# Antibody Fv substitutions against a PIN domain protein from Acidobacteriota

The surface that the antibody covered on this PIN domain-containing protein from Acidobacteriota was mostly helical. It combined an acidic stretch running from a loop into a helix, a helix face bearing lysine and histidines, and a hydrophobic patch bordered by charged residues.

Target sequence: MNIYLDACCLNRLTDDQNQPRIREEAAAVERVFKLVRDGTVQWISSDALADEIDRNPDLERKSGNVALLALASEIIEENDQIAHRAKALHKAGYGVFDALHLACAEAARVDVMLTTDDRFVRKASRGDGRPRVAVRNPLFWSQENSP

Starting Fv: VH: EVQLQQSGPELVKPGASVKMSCKASGYTFTSYYVHWVKQKPGQGLEWIGYIDPSNGETKYNEKFKGKATLTSDKSSSTAYMELSSLTSEDSAVYYCARGYTMKYWGQGTLVTVSA VL: DIVMTQSPATLSVTPGDRVSLSCRASQSVDFDLHWYRQKSHESPRLLIKYALIRASGIPSRFSGSGSGSDFTLSINSVEPEDVGVYYCQNSYDVPYTFGSGTKLEIK

All structures and binding outcomes came from computational prediction, with nothing measured in the lab. Residues are numbered sequentially along each chain, not by an antibody scheme. Each candidate was built on the current lead, initially the starting Fv, and compared with it.

## 1. Light-chain Arg54→Gln

The predicted consequence of light-chain Arg54→Gln was weakened binding. The arginine, in CDR-L2, had formed a salt bridge with target Asp54, whereas the neutral glutamine only grazed target Asp51 and Asp54. Heavy-chain Tyr32 gained a hydrogen bond to the backbone of target Glu77, apparently too little to replace the charge pair.

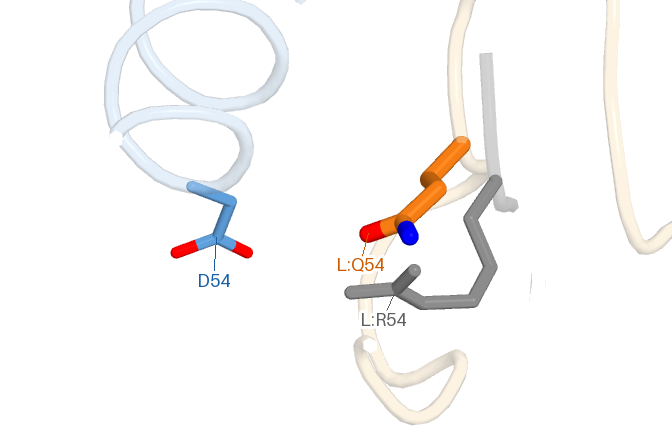
Light-chain Arg54→Gln beside target Asp54, with the old side chain in gray, the new one in orange and target residues in blue. Here and below, any dashes link polar atoms that lie close in one sampled model; the discussion ignores those that don't recur across predictions.

## 2. Heavy-chain Ser31→Asp

With heavy-chain Ser31→Asp, the Fv was expected to bind far worse. The CDR-H1 serine had made a backbone hydrogen bond with target Asn79, and the candidate could not be placed reliably on the target. Aspartate can make the same backbone bond, so the contacts did not explain the drop.

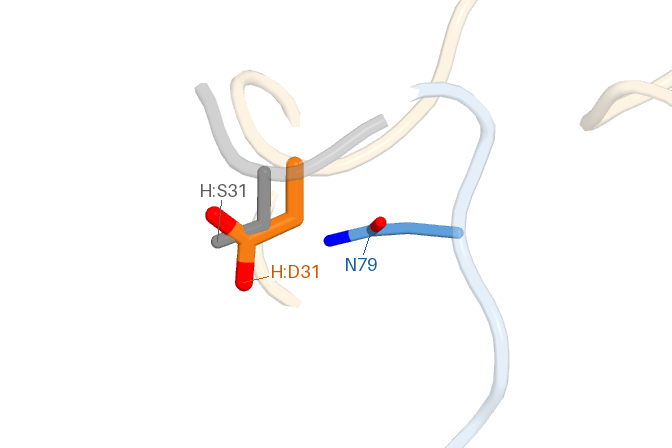
Heavy-chain Ser31→Asp near target Asn79.

## 3. Heavy-chain Tyr33→Lys and light-chain Phe31→Asp

The computed effect of heavy-chain Tyr33→Lys with light-chain Phe31→Asp was strongly unfavorable. The CDR-H1 tyrosine had lain against target Asp80 and bonded to it through the backbone, while the CDR-L1 phenylalanine had covered target His90 and Val96. No dependable complex emerged. Replacing both rings with charges probably sacrificed packing, but the blame could not be divided.

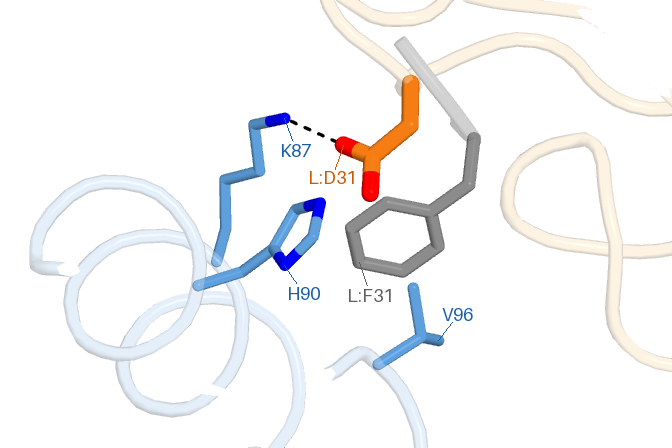
Light-chain Phe31→Asp among target Lys87, His90 and Val96.

## 4. Light-chain Tyr92→Leu

Light-chain Tyr92→Leu weakened predicted binding. Leucine kept this CDR-L3 position's backbone hydrogen bond with target Lys87 and added packing against the lysine, while heavy-chain Tyr32 gained a bond to the backbone of target Glu77. These gains left the decline unexplained.

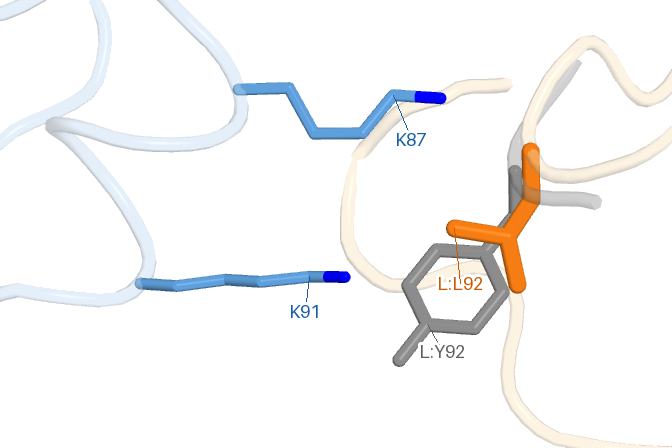
Light-chain Tyr92→Leu near target Lys87 and Lys91.

## 5. Heavy-chain Arg98→Met and light-chain Ile53→Tyr

When heavy-chain Arg98→Met and light-chain Ile53→Tyr were combined, the modelled binding was far worse. The CDR-H3 arginine had paired with target Glu77, and the CDR-L2 isoleucine had nestled against target Asp51 and Phe97. The candidate's position on the target was uncertain. Methionine cannot form a salt bridge and tyrosine may have crowded the isoleucine's site, so either could have been responsible.

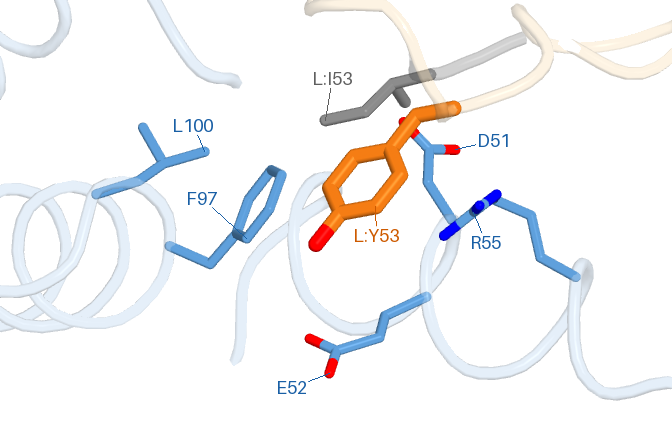
Light-chain Ile53→Tyr among target Asp51, Glu52, Arg55, Phe97 and Leu100.

## 6. Light-chain Arg54→Tyr

Light-chain Arg54→Tyr had an unfavorable effect on predicted binding. The ring settled against target Arg55, giving up the salt bridge with target Asp54. Light-chain Lys49 also lost its bridge to target Asp51, and light-chain Tyr50 and heavy-chain Tyr100 lost packing on target Leu100 and Asp80, respectively. Heavy-chain Tyr32 gained contact with target Glu78. As with glutamine, removing the positive charge seemed costly.

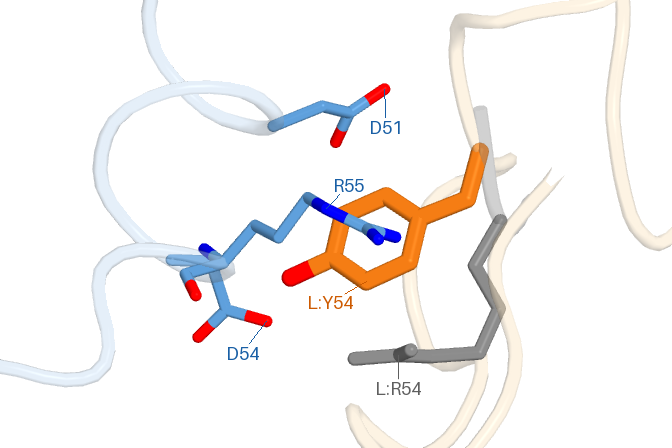
Light-chain Arg54→Tyr near target Asp51, Asp54 and Arg55.

## 7. Light-chain Tyr92→Asp

The predicted consequence of light-chain Tyr92→Asp was strengthened binding. Aspartate retained the backbone hydrogen bond with target Lys87 and added a salt bridge to it. Since leucine had kept the same backbone bond and fared worse, complementing the lysine's charge was the likely benefit. This candidate became the current lead, carrying light-chain Asp92 forward.

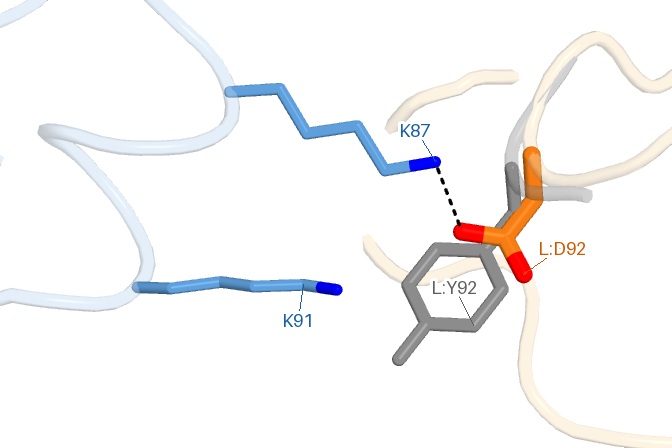
Light-chain Tyr92→Asp near target Lys87 and Lys91.

## 8. Heavy-chain Tyr33→Lys

With heavy-chain Tyr33→Lys alone, the Fv was expected to bind worse. In the current lead, the tyrosine had rested on target Asp80 and His84. Lysine kept the backbone bond to Asp80 and formed a salt bridge with it, but lost that packing.

Heavy-chain His35 and Tyr100 also lost contacts with target Asp80, and heavy-chain Ser31 lost its bond to target Asn79. Heavy-chain Tyr32 and light-chain Lys49 gained contacts with target Glu78. The new charge pair seemed to be worth less than the arrangement it displaced.

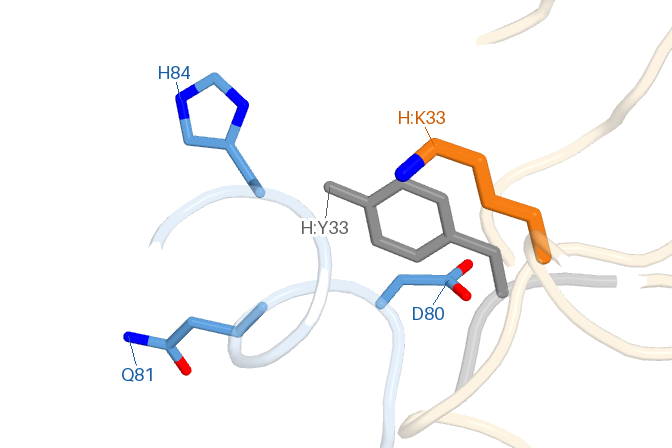
Heavy-chain Tyr33→Lys near target Asp80, Gln81 and His84.

## 9. Heavy-chain Ser31→Leu and Tyr32→Arg

The computed effect of heavy-chain Ser31→Leu with Tyr32→Arg was strongly unfavorable. The serine's backbone had bonded to target Asn79, while the tyrosine had hydrogen-bonded to target Glu77 and lain against both residues. No trustworthy binding geometry resulted. Arginine nominally suited this acidic loop, but the pair may have spoiled the fit of CDR-H1.

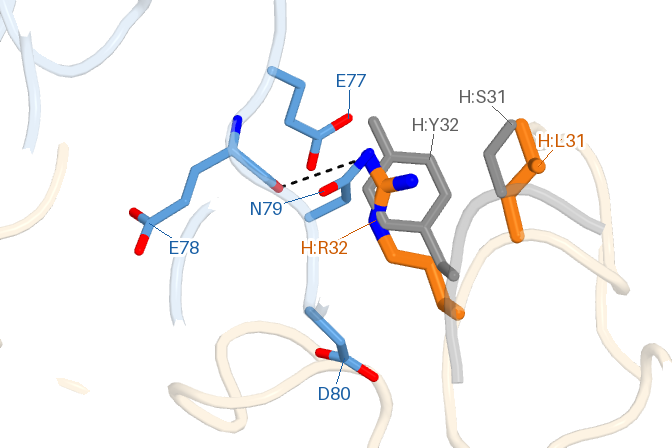
Heavy-chain Ser31→Leu and Tyr32→Arg beside target Glu77, Glu78, Asn79 and Asp80.

## 10. Heavy-chain Tyr100→Ser

Heavy-chain Tyr100→Ser weakened predicted binding. The CDR-H3 tyrosine had spanned target Asp80, Ala83 and His84. Serine kept the backbone bond to Asp80 and added a side-chain hydrogen bond, but was too small to cover the helix. Heavy-chain His35 lost its bond to target Asp80, while light-chain Lys49 gained a bridge to target Glu78. The ring's broad contact probably mattered more than the added polar interactions.

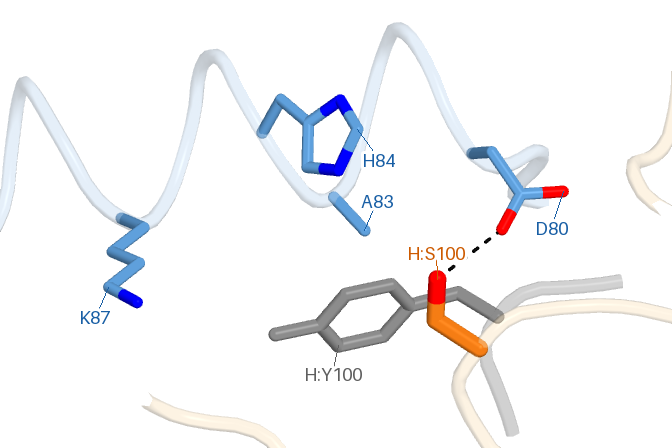
Heavy-chain Tyr100→Ser near target Asp80, Ala83, His84 and Lys87.

## 11. Heavy-chain Tyr33→Lys and light-chain Phe31→His

When heavy-chain Tyr33→Lys was paired with light-chain Phe31→His, the modelled binding was worse. The lysine kept only the backbone bond to target Asp80. The histidine stayed against target Val96 and exchanged packing on target His90 for a hydrogen bond.

The losses around target Asn79 and Asp80 and the gains at Glu78 repeated those of candidate 8, and light-chain Arg54 gained packing on target Arg55. That resemblance implicated the lysine and left the histidine's own effect uncertain.

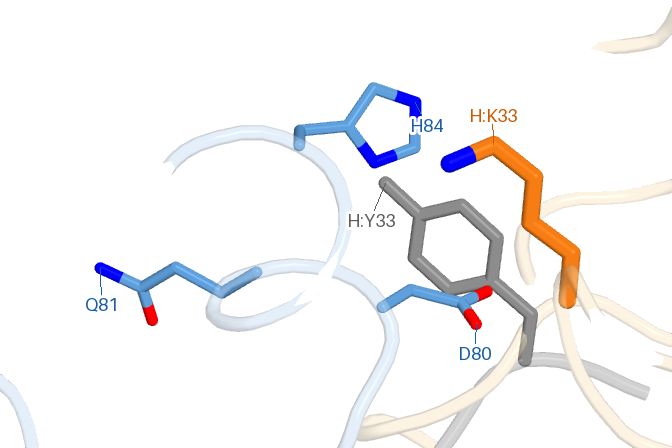
Heavy-chain Tyr33→Lys beside target Asp80, Gln81 and His84.

## 12. Heavy-chain Gly99→Leu and light-chain Ser56→Val

Heavy-chain Gly99→Leu with light-chain Ser56→Val had a strongly unfavorable effect on predicted binding. The CDR-H3 glycine had only brushed target Asp80, and the CDR-L2 serine had been equally marginal at target Asp51. The candidate found no reliable placement. Such faint contacts did not explain this, although replacing a glycine can crowd a site or restrict a loop's shape.

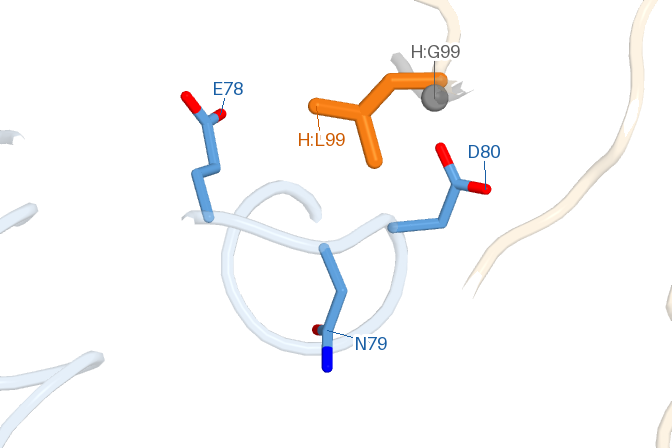
Heavy-chain Gly99→Leu near target Glu78, Asn79 and Asp80.

## 13. Heavy-chain Ser31→Asp and light-chain Leu52→Phe

The predicted consequence of heavy-chain Ser31→Asp with light-chain Leu52→Phe was strengthened binding. The aspartate kept the backbone bond to target Asn79. In CDR-L2, the phenylalanine kept the backbone bond to target Arg55 and added packing against target Arg55, Val96 and Phe97. A like-charge approach between light-chain Arg54 and target Lys62 also disappeared.

An aromatic ring on the hydrophobic patch was a plausible source of the gain, but it was never tested alone. The aspartate had fared far worse in the starting Fv, so its effect apparently depended on context. Both substitutions joined light-chain Asp92 in the current lead.

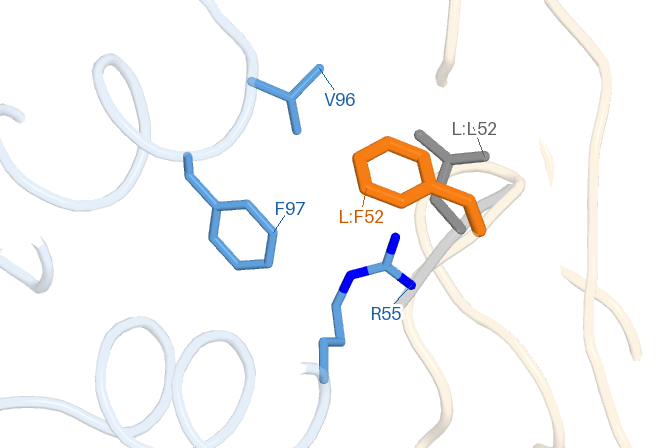
Light-chain Leu52→Phe beside target Arg55, Val96 and Phe97.

## 14. Light-chain Lys49→Gln

With light-chain Lys49→Gln, the Fv was expected to bind far worse. This framework lysine had formed a salt bridge with target Asp51, and the glutamine candidate could not be positioned with confidence. A positive charge here appeared important, even though the residue lay outside the CDRs.

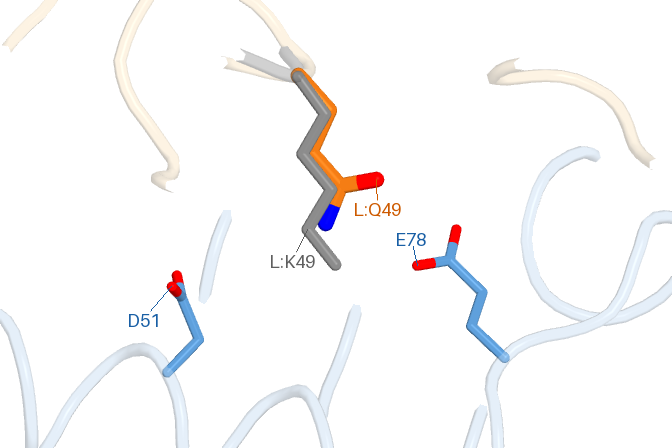
Light-chain Lys49→Gln near target Asp51 and Glu78.

## 15. Heavy-chain Asp52→Leu and light-chain Arg54→Leu

The computed effect of heavy-chain Asp52→Leu with light-chain Arg54→Leu was unfavorable. The CDR-H2 aspartate had skimmed target Gln81, and its replacement made no lasting contact. The light-chain leucine lost the bridge to target Asp54 and only grazed target Asp51.

Heavy-chain Asp31, His35 and Tyr100 lost contacts with target Asn79 or Asp80, although heavy-chain Tyr33 gained packing on target His84. The result agreed with the earlier replacements of light-chain Arg54, without isolating either substitution.

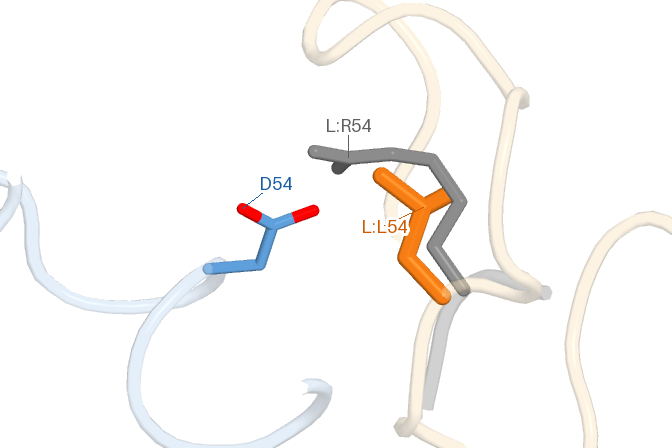
Light-chain Arg54→Leu near target Asp54.

## 16. Heavy-chain Tyr33→Met and light-chain Tyr96→Gly

Heavy-chain Tyr33→Met with light-chain Tyr96→Gly weakened predicted binding. Methionine preserved both the backbone bond and the packing at target Asp80, while glycine removed a faint CDR-L3 contact with target His84. Heavy-chain Asp31 and His35 lost their bonds to target Asn79 and Asp80, respectively. Either ring may have been supporting those neighboring contacts.

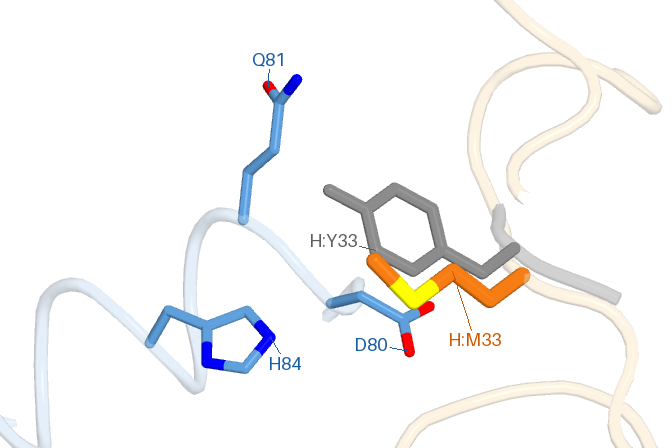
Heavy-chain Tyr33→Met near target Asp80, Gln81 and His84.

## 17. Heavy-chain Asp31→Asn and Arg98→Thr

When heavy-chain Asp31→Asn and Arg98→Thr were made together, the modelled binding was worse. Asparagine lost the backbone bond to target Asn79 and only brushed target Asn79, Asp80 and Gln81. Threonine gave up the bridge to target Glu77 and made no persistent contact. Heavy-chain Tyr32 lost packing on target Glu77, and heavy-chain His35 lost its bond to target Asp80. The hold on the acidic stretch seemed to loosen, though neither substitution was isolated.

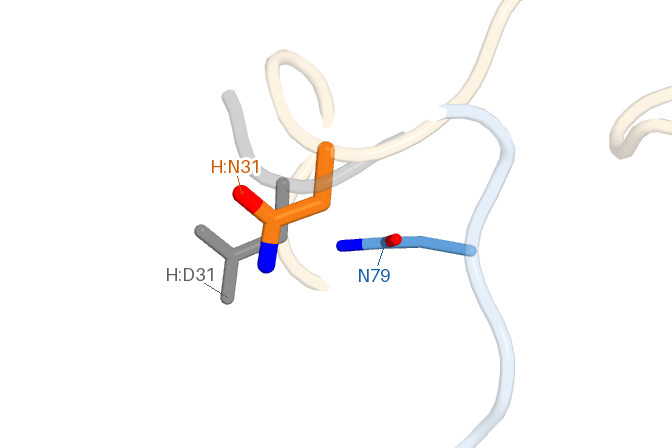
Heavy-chain Asp31→Asn near target Asn79.

## The final design and what the predictions favored

Candidate 13 was the best overall, carrying heavy-chain Ser31→Asp and light-chain Leu52→Phe and Tyr92→Asp. It was predicted to bind far better than the starting Fv, with a confidently modelled interface.

Final Fv: VH: EVQLQQSGPELVKPGASVKMSCKASGYTFTDYYVHWVKQKPGQGLEWIGYIDPSNGETKYNEKFKGKATLTSDKSSSTAYMELSSLTSEDSAVYYCARGYTMKYWGQGTLVTVSA VL: DIVMTQSPATLSVTPGDRVSLSCRASQSVDFDLHWYRQKSHESPRLLIKYAFIRASGIPSRFSGSGSGSDFTLSINSVEPEDVGVYYCQNSDDVPYTFGSGTKLEIK

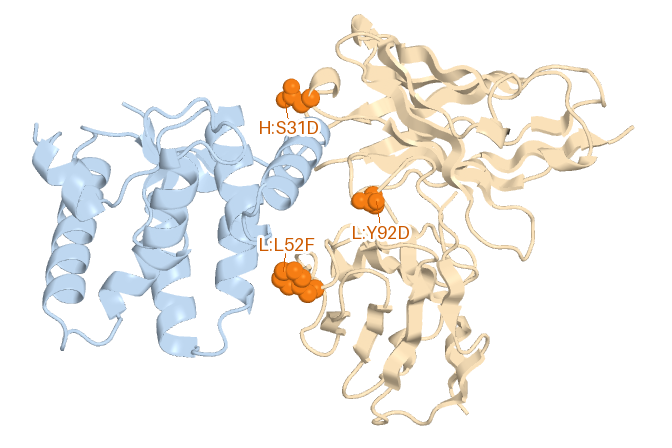
The final complex, with the target in pale blue, the Fv in pale orange and side chains that differ from the start as orange spheres.

The predictions favored complementary charges at specific sites. Target Asp51 and Asp54 were best served by light-chain Lys49 and Arg54. Target Lys87 favored acidic partners, forming salt bridges with light-chain Asp92 and Asp32 in the final model. Heavy-chain Arg98 paired with target Glu77, although it was only ever replaced alongside another residue.

Around target Asp80, Ala83 and His84, the predictions favored aromatic coverage from heavy-chain Tyr33 and Tyr100, with heavy-chain His35 hydrogen-bonding to Asp80. Heavy-chain Tyr32 and light-chain Tyr50 supplied rings and hydrogen bonds at target Glu77 and Glu78. The patch around target Val96 and Phe97 accommodated hydrophobic side chains, namely light-chain Phe31, Phe52 and Ile53. Heavy-chain position 31 bonded through its backbone and showed no consistent side-chain preference.

The predictions argued against neutralizing light-chain Lys49 or Arg54, placing leucine opposite target Lys87, and trading the tyrosines over target Asp80 for lysine or serine, even when that created a new polar contact. Paired substitutions also suggested caution about adding bulk at heavy-chain Gly99 or light-chain Ile53.